# Designing an antibody Fv against a four-helix bundle

Let's begin with an arginine on one of the target's helices. In the starting model, both antibody chains meet it: the heavy chain (HC) offers a carboxylate, and the light chain (LC) a backbone hydrogen bond. It belongs to a four-helix bundle protein from the Terrabacteria group.

Here is the target: MSDYRTLDVWQLSHATRLEIYRLTASYPSSEQFGLISQTRRAASSITSNVAEGAGRGSRREYGRFLSYAIGSANETEDHLLLARDLGYLQPDTWRSITERLERIRSMLIRLRSYLLSAPNDAYPTTGNG

And here is our starting Fv: VH: QVQLVQSGAEVKKPGESVKVSCKASGYTFTDYIMHWVRQAPGQGLEWMGWIFANRDSTQYNEKFKGRVTITADKSTSTAYMELSSLRSEDTAVYYCAREGERPAYWGQGTTVTVSS VL: DIQMTQSPSSLSASVGDRVTITCKASQNILTLLAWYQQKPGKAPKLLISSASNLQSGVPSRFSGSGSGTDFTLTISSLQPEDFATYFCQQYLYPRLTFGQGTKVEIK

Here is the predicted structure of the unmutated complex.
């Protein structure tokens, strides 16, 4: 079982959810159980799906959780777009964080393609994958 | 095997534009971000921007402020970098580079010389 | 932008010497740092990613360490083919930045 915290995509996703917690803290309090809660949950699901997939015993299961992580990145982007259009996020701030989400998606897509195209051998239990 | 093959050397005059191509093969072109990086003679590496053809998204180094345009043709798996309003300080080797956790692949470089 | 500062800018060493190159980031970049080797007239070659992860095919005499802002590339026993310029690069922030390079010359 590999340590998911050593994965570049996990580290970048973790940095992103930290930034999202900081940014959403300045949203109107009326959004506490709306956009604040939903955006934080979607961003955290990117990292948690990577962590969950890394703990699975097969490449196919790992790849399935990476698909969930990609979906969570898309959901996070969707919530951030709404926040920008409502005026909660400055356009430059929105652009910066959505560009990071693009890099995260690229990493997730690439890792999933690697896992799904390889023979179903035992997945390494140490180091980065 | 992964290959990035760039277009040939260019000699340009100040004020002109240059468009460098980078043809990718051996992998799924749309799965990876493609970077453009340049290196002036005797100098370090300078990042110019990237494109993610999967989503048609780009990002540029503000230093080039509207002079650089990065595009991609998914049907030919080719990325392009166009730099306009050339100056003598734009003389450099221009590289495309595929980003990946592992491994990273670089094109062979395209020398652009800007002289009057 | 995140500035990456390498030290030294150049060095001369003998075959068999231990060589150490440092890279300092102006902000915390976690472990999202890569090292490249570039020989004259050639494109850069990725040696190390994630600060310490050696790329396939790279000799084990190369190693990397560090996190946060301070990073090190070590060549444990310098070989003639290691004559090159070495660059660090951060990839936490979308606007990627490189160190200025360290030229290693063999005596």
């Amino acid at each position: 079982m590999s340590d998911y915290r050593t994965l570049d995509v996990w580290q970048l996703s973790h940095a992103t959810r930290l930034e999202i917690y900081r940014l959403t803290a300045s949203y109107p309090s009326s959004e506490q159980f709306g956009l604040i809660s939903q955006t934080r949950r979607a961003a955290s699901s990117i990292t948690s799906n990577v962590a969950e997939g890394a703990g699975r015993g097969s490449r196919r299961e790992y790849g399935r959780f990476l698909s969930y992580a990609i979906g969570s990145a898309n959901e996070t982007e969707d919530h951030l777009l709404l926040a920008r259009d409502l005026g909660y996020l400055q356009p430059d701030t929105w652009r910066s964080i959505t560009e990071r989400l693009e890099r995260i998606r690229s990493m997730l897509i690439r890792l999933r393609s690697y896992l799904l195209s390889a023979p179903n051998d035992a997945y390494p239990t140490t180091g980065n994958g | 095997q992964v290959q990035l093959v760039q277009s040939g050397a260019e000699v340009k005059k100040p004020g002109e534009s240059v468009k460098v191509s980078c043809k990718a093969s051996g992998y799924t072109f749309t799965d990876y971000i493609m970077h453009w990086v340049r290196q002036a003679p005797g100098q370090g590496l300078e990042w110019m921007g990237w494109i993610f053809a999967n989503r048609d998204s780009t990002q540029y180094n503000e230093k080039f402020k509207g002079r650089v345009t990065i595009t991609a043709d998914k049907s030919t798996s080719t990325a392009y970098m166009e730099l306009s309003s050339l100056r003598s300080e734009d003389t450099a080797v221009y590289y495309c580079a595929r980003e990946g956790e592992r491994p990273a692949y670089w094109g062979q470089g395209t020398t652009v010389t800007v002289s009057s | 932008d995140i500035q990456m500062t390498q030290s030294p800018s150049s060095l001369s060493a003998s075959v068999g010497d231990r060589v150490t190159i440092t890279c300092k980031a102006s902000q915390n970049i976690l472990t999202l740092l890569a090292w490249y080797q570039q020989k004259p007239g050639k494109a850069p070659k990725l040696l190390i990613s994630s600060a310490s992860n050696l790329q396939s095919g790279v000799p084990s005499r190369f190693s990397g360490s560090g996190s946060g802002t301070d990073f090190t590339l070590t060549i444990s026993s310098l070989q003639p083919e290691d004559f090159a310029t070495y660059f660090c690069q951060q990839y936490l922030y979308p606007r990627l930045t490189f160190g200025q390079g360290t030229k290693v010359e063999i005596k």

Numbering runs sequentially along each chain, which makes our arginine R103. Binder residues always carry HC or LC, and residues without either belong to the target. Every structure and every effect on binding you will see is computed by a predictive model, and none is measured.

1. We try R to Q at HC position 55, and binding to the target drops, according to the model. HC R55, in CDR-H2, forms salt bridges with target E77 and E102 and lies against E102 and R105. With glutamine, the model cannot place the binder reliably. The likely lesson is that pairing with those acids is worth more than escaping the nearby positive charge of R105. We keep the starting design.

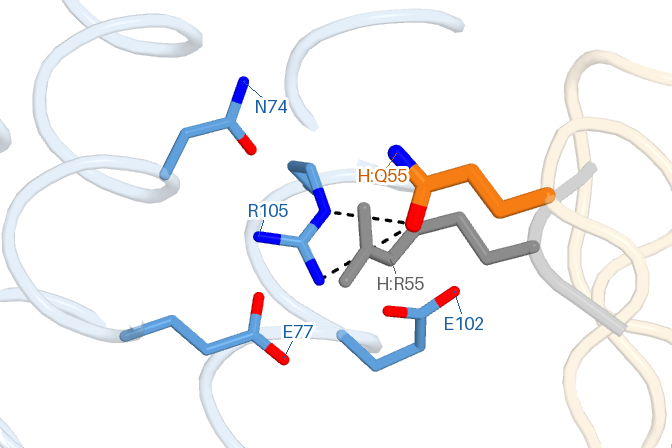
R to Q at HC position 55 beside target E77, E102 and R105, with the old side chain gray, the new one orange and target residues blue. Dashes in these pictures mark polar contacts in a single prediction; the text counts only contacts that most of the models share.

2. I to H at HC position 33 likely disfavors complex formation. This CDR-H1 isoleucine rests against target R103 and S106, while the histidine mutant has no dependable docked structure. A rigid, polar ring may fit poorly so close to the arginine, though we have no new contacts to check that against. The substitution is dropped.

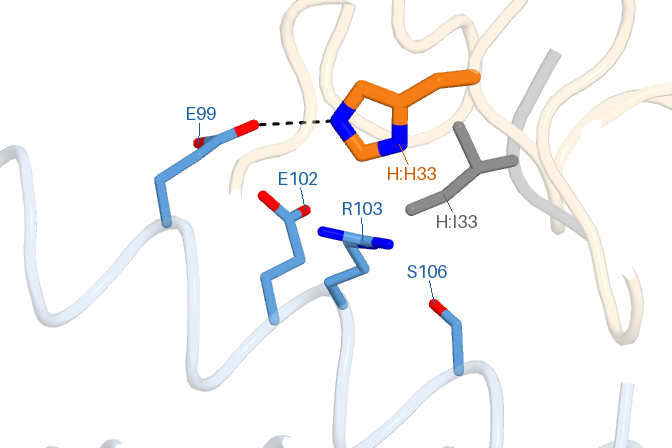
I to H at HC position 33, with target E99, E102, R103 and S106.

3. With R to P at HC position 55, the binder is predicted to engage the target less readily. Proline cannot replace the arginine's salt bridges to E77 and E102, and the binding geometry again becomes uncertain. It might also distort the loop, but glutamine suffers too, so loss of the long, positive side chain is the simpler explanation. The arginine stays.

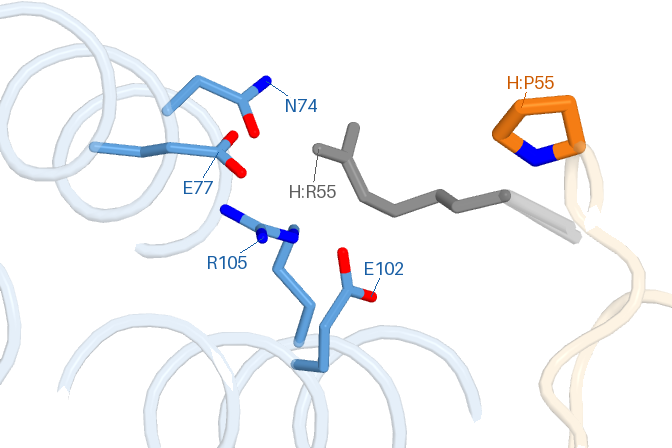
R to P at HC position 55, laid onto the earlier pose, with target E77, E102 and R105.

4. In the mutant with N to S at LC position 53, the modelled hold on the target is stronger. This CDR-L2 position sits at the rim, where asparagine only grazes target N128 and serine only grazes T126. Such faint contacts don't explain the gain. We carry the serine forward in the best design so far.

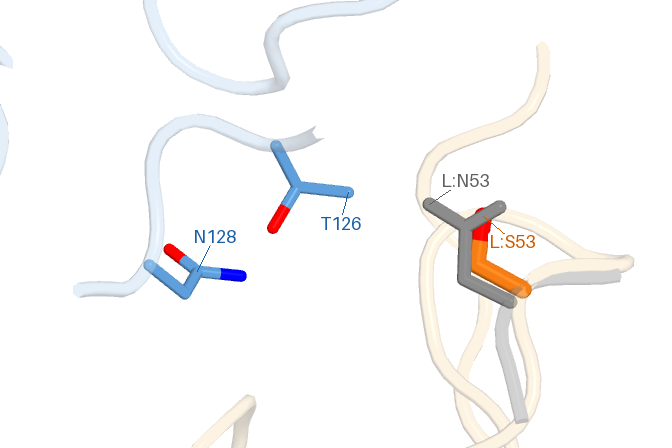
N to S at LC position 53, with target T126 and N128.

5. S to F at LC position 50 makes predicted binding weaker. The serine, also in CDR-L2, hydrogen-bonds to target D8, and with phenylalanine no trustworthy arrangement emerges. Presumably it is costly to take a hydroxyl away from a carboxylate and put a bulky, nonpolar ring in its place. We keep LC S50.

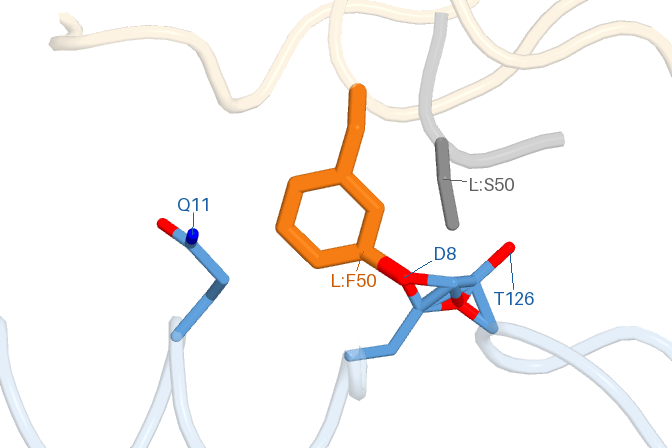
S to F at LC position 50, with target D8, Q11 and T126.

6. We try I to P at HC position 33, and modelled binding rises. Where isoleucine meets R103 and S106, proline meets S106 and R110. Around it, HC D31 gains packing against S113, HC W50 against S106, and LC Y93 against R100. Meanwhile HC F52 leaves E102, and HC Q59 loses its hydrogen bond to target E99. Taken with the histidine result, this suggests that a compact residue lets the neighboring loops settle against the helix. This becomes the best design so far.

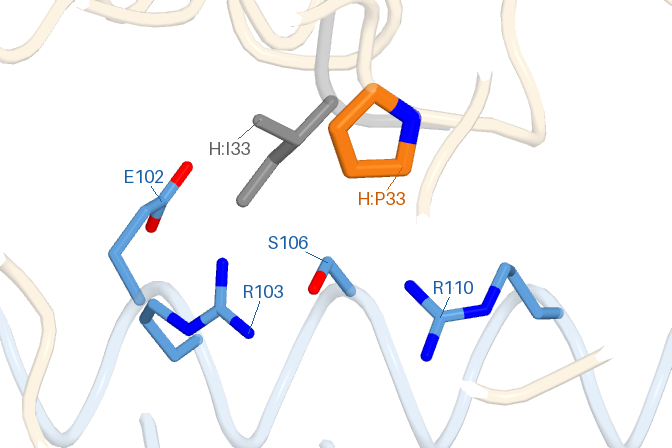
I to P at HC position 33, with target R103, S106 and R110.

7. Q to N at HC position 59, together with E to L at HC position 101, likely disfavors complex formation by a wide margin. In CDR-H2, the asparagine keeps the packing against target E99 and adds a hydrogen bond to it. In CDR-H3, HC E101 has a salt bridge to R110, despite sitting near the negative D8; leucine trades that for packing against D8 and M107. HC D31 also loses touch with I109. The missing salt bridge is a plausible cause, but we cannot separate the substitutions, and neither is kept.

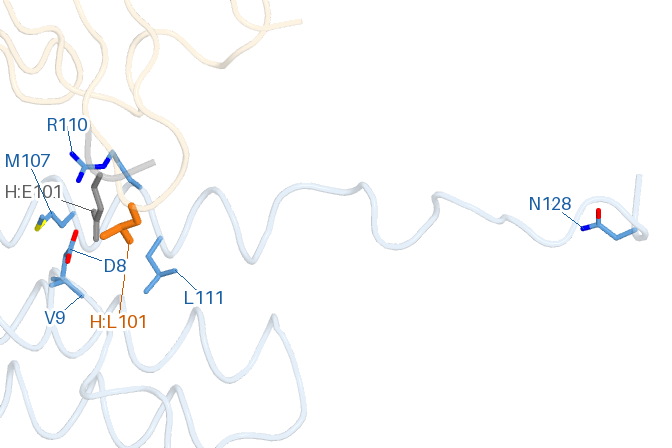
E to L at HC position 101, with target D8, M107, R110 and L111.

8. With P to A at HC position 33, the binder is expected to engage the target about as before. Proline's packing against S106 and R110 disappears, alanine finds no lasting partner, and the binder shifts its seat. So being small may matter more here than making any particular contact. Proline stays in the best design so far.

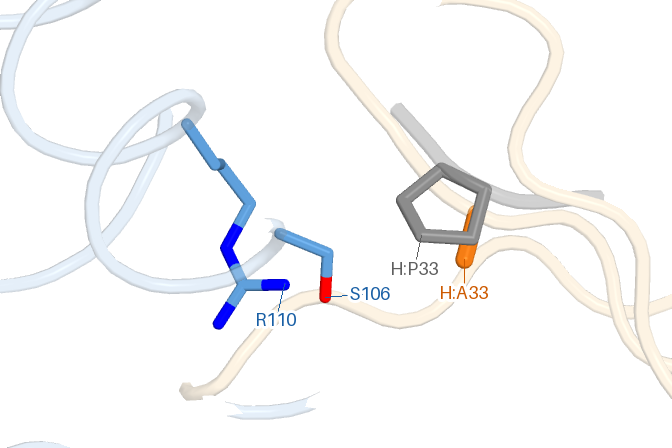
P to A at HC position 33, with target S106 and R110.

9. In the mutant with R to K at HC position 102, the computed hold on the target is essentially unchanged. Neither side chain at this CDR-H3 position makes a persistent target contact, although HC D31 loses its packing against I109. That seems reasonable for a substitution that preserves charge at an unengaged position. We retain the arginine.

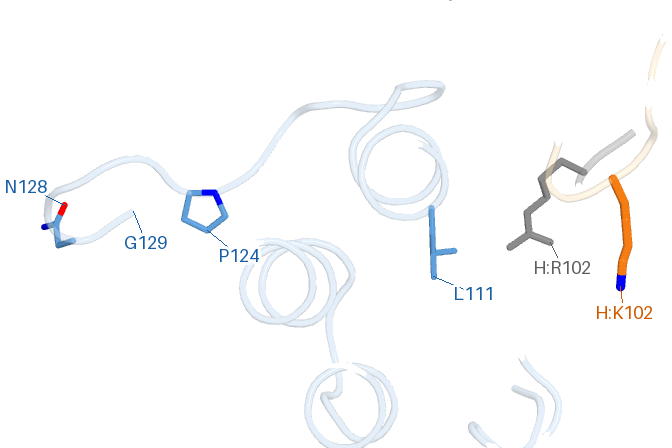
R to K at HC position 102, with target L111, P124, N128 and G129.

10. E to M at HC position 99, with E to L at HC position 101, makes predicted binding far weaker. In CDR-H3, HC E99 forms salt bridges with R103 and R110, and HC E101 also pairs with R110. With both acids replaced by nonpolar side chains, the model finds no convincing way to dock. The target's arginines probably need a countercharge, although neither substitution is tested alone. Both glutamates stay.

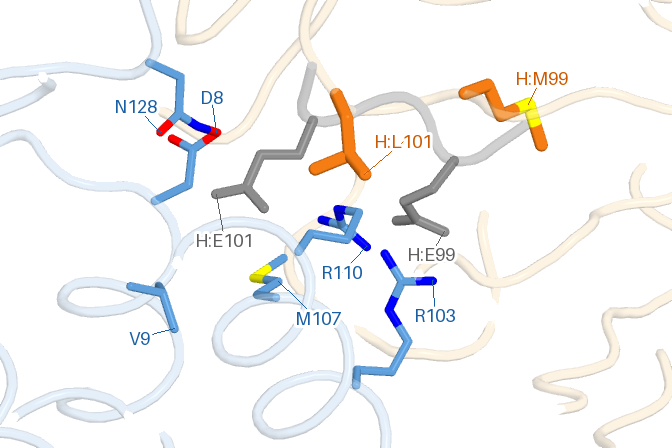
E to M at HC position 99 and E to L at HC position 101, laid onto the earlier pose, with target D8, R103, M107 and R110.

11. We try P to G at HC position 103 with P to S at LC position 94, and binding rises in the model. The heavy-chain position, in CDR-H3, has no stable target contact before or after. In CDR-L3, LC P94 lies against target E99, R100 and R103, whereas serine hydrogen-bonds to R103. The binder repositions: HC E101 reaches L111 and LC L30 reaches A15, while HC W50 leaves E102 and S106, and HC S57 loses its hydrogen bond to E102. Removing the prolines may let the loops adjust, but neither substitution can claim the credit alone. Both go forward.

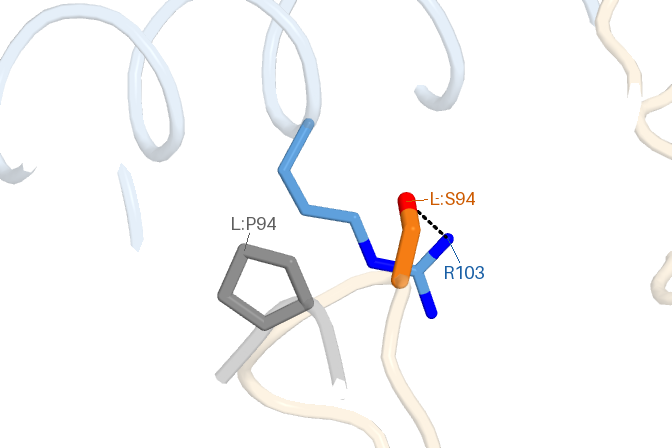
P to S at LC position 94 beside target R103, with the old binder laid onto the new pose.

12. L to Y at LC position 92, with Y to R at LC position 93, likely favors complex formation. In CDR-L3, LC L92 only brushes L12 and R103, while the new tyrosine sits against L12. Next door, LC Y93's hydrogen bond to R100 is lost, and the arginine merely skims R103. LC L32 also gains contact with L12. Better coverage of that hydrophobic side chain could explain the result, though we only see the substitutions together. Both join the best design so far.

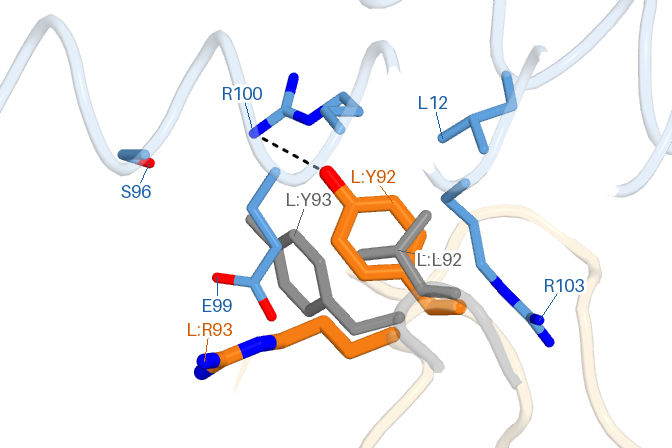
L to Y at LC position 92 and Y to R at LC position 93, with target L12, R100 and R103.

13. With P to I at HC position 33, the binder is predicted to engage the target less readily. By now proline hardly reaches S106, and isoleucine restores packing against R103 and S106. The binder moves, bringing HC W50 and HC F52 onto E102 and HC R55 into a salt bridge with E77. But HC D31 and HC Y32 lose their packing against S113, and HC N54 leaves I109. The bulkier residue seems to draw the heavy chain away from a more valuable patch. We keep proline.

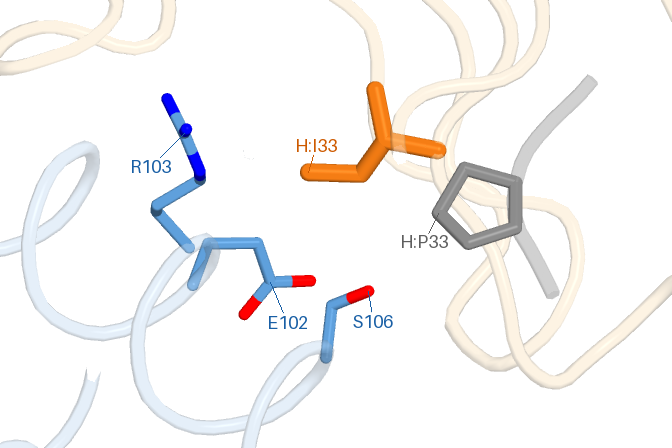
P to I at HC position 33, with target E102, R103 and S106.

14. In the mutant with I to V at LC position 29 and L to I at LC position 30, the modelled hold is about the same. Both lie in CDR-L1. The first has no regular contact with the target either way, and the second covers Q11, L12 and A15 with either side chain, which may be why little changes. New packing of HC E99 against R110 and HC E101 against G129 brings no evident benefit. Neither substitution is adopted.

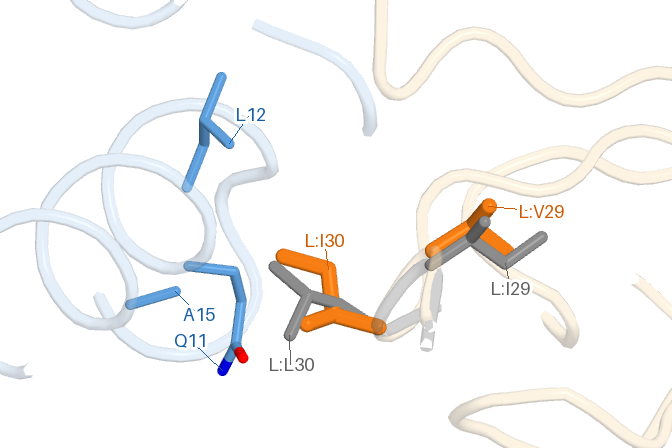
I to V at LC position 29 and L to I at LC position 30, with target Q11, L12 and A15.

15. P to I at HC position 33, with L to I at LC position 30, makes computed binding far weaker. HC I33 presses against S106, which proline only grazes, while LC I30 keeps Q11 but gives up L12 and A15. HC Y32 also leaves S113, HC N54 leaves I109, and HC R102 leaves Y114. The heavy-chain substitution is already unfavorable alone, and the larger drop here may reflect losing packing on both helices at once. Neither is kept.

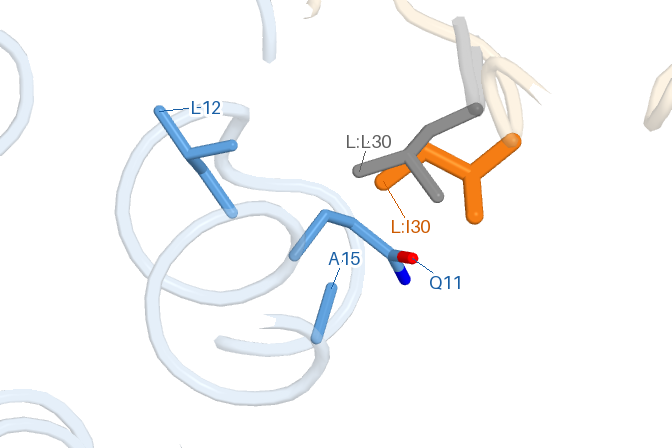
L to I at LC position 30, with target Q11, L12 and A15.

The overall best is therefore mutant 12, with a confidently modelled interface and predicted binding far better than the start. It carries I to P at HC position 33, P to G at HC position 103, N to S at LC position 53, L to Y at LC position 92, Y to R at LC position 93, and P to S at LC position 94.

Here is its sequence: VH: QVQLVQSGAEVKKPGESVKVSCKASGYTFTDYPMHWVRQAPGQGLEWMGWIFANRDSTQYNEKFKGRVTITADKSTSTAYMELSSLRSEDTAVYYCAREGERGAYWGQGTTVTVSS VL: DIQMTQSPSSLSASVGDRVTITCKASQNILTLLAWYQQKPGKAPKLLISSASSLQSGVPSRFSGSGSGTDFTLTISSLQPEDFATYFCQQYYRSRLTFGQGTKVEIK

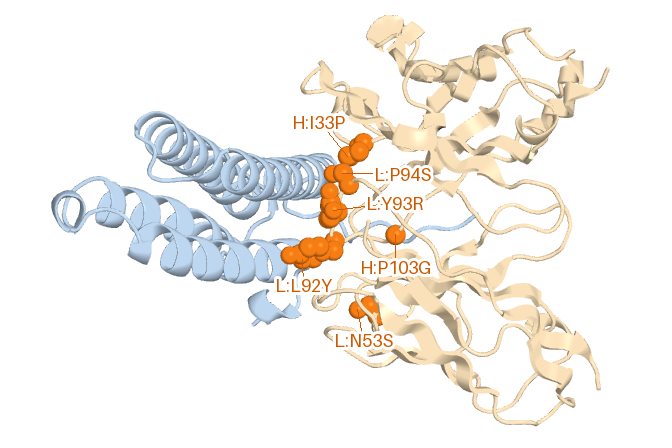
The whole final complex, with the target pale blue, the binder pale orange and side chains that differ from the start as orange spheres.

So what does this target want? The predictions favor complementary charge and hydrogen bonding: an acid at HC 99 for R103 and R110, an arginine at HC 55 for E102, and hydrogen-bond donors at LC S50 and LC Y91 for D8. They also favor keeping HC E101, which ends up against L111 and Y114, although its replacement is only tested alongside other substitutions.

Around those polar contacts, they favor packing on both helices. LC L30, LC L32 and LC Y92 give L12 aliphatic and aromatic neighbors, while HC D31, HC Y32, HC F52, HC N54 and HC R102 cover the face from S106 to Y114. They prefer a compact proline or alanine at HC 33 and, as a pair, glycine at HC 103 with serine at LC 94. And they argue against bulk at HC 33, a large nonpolar ring at LC 50, a neutral residue at HC 55, and nonpolar replacements for the CDR-H3 glutamates.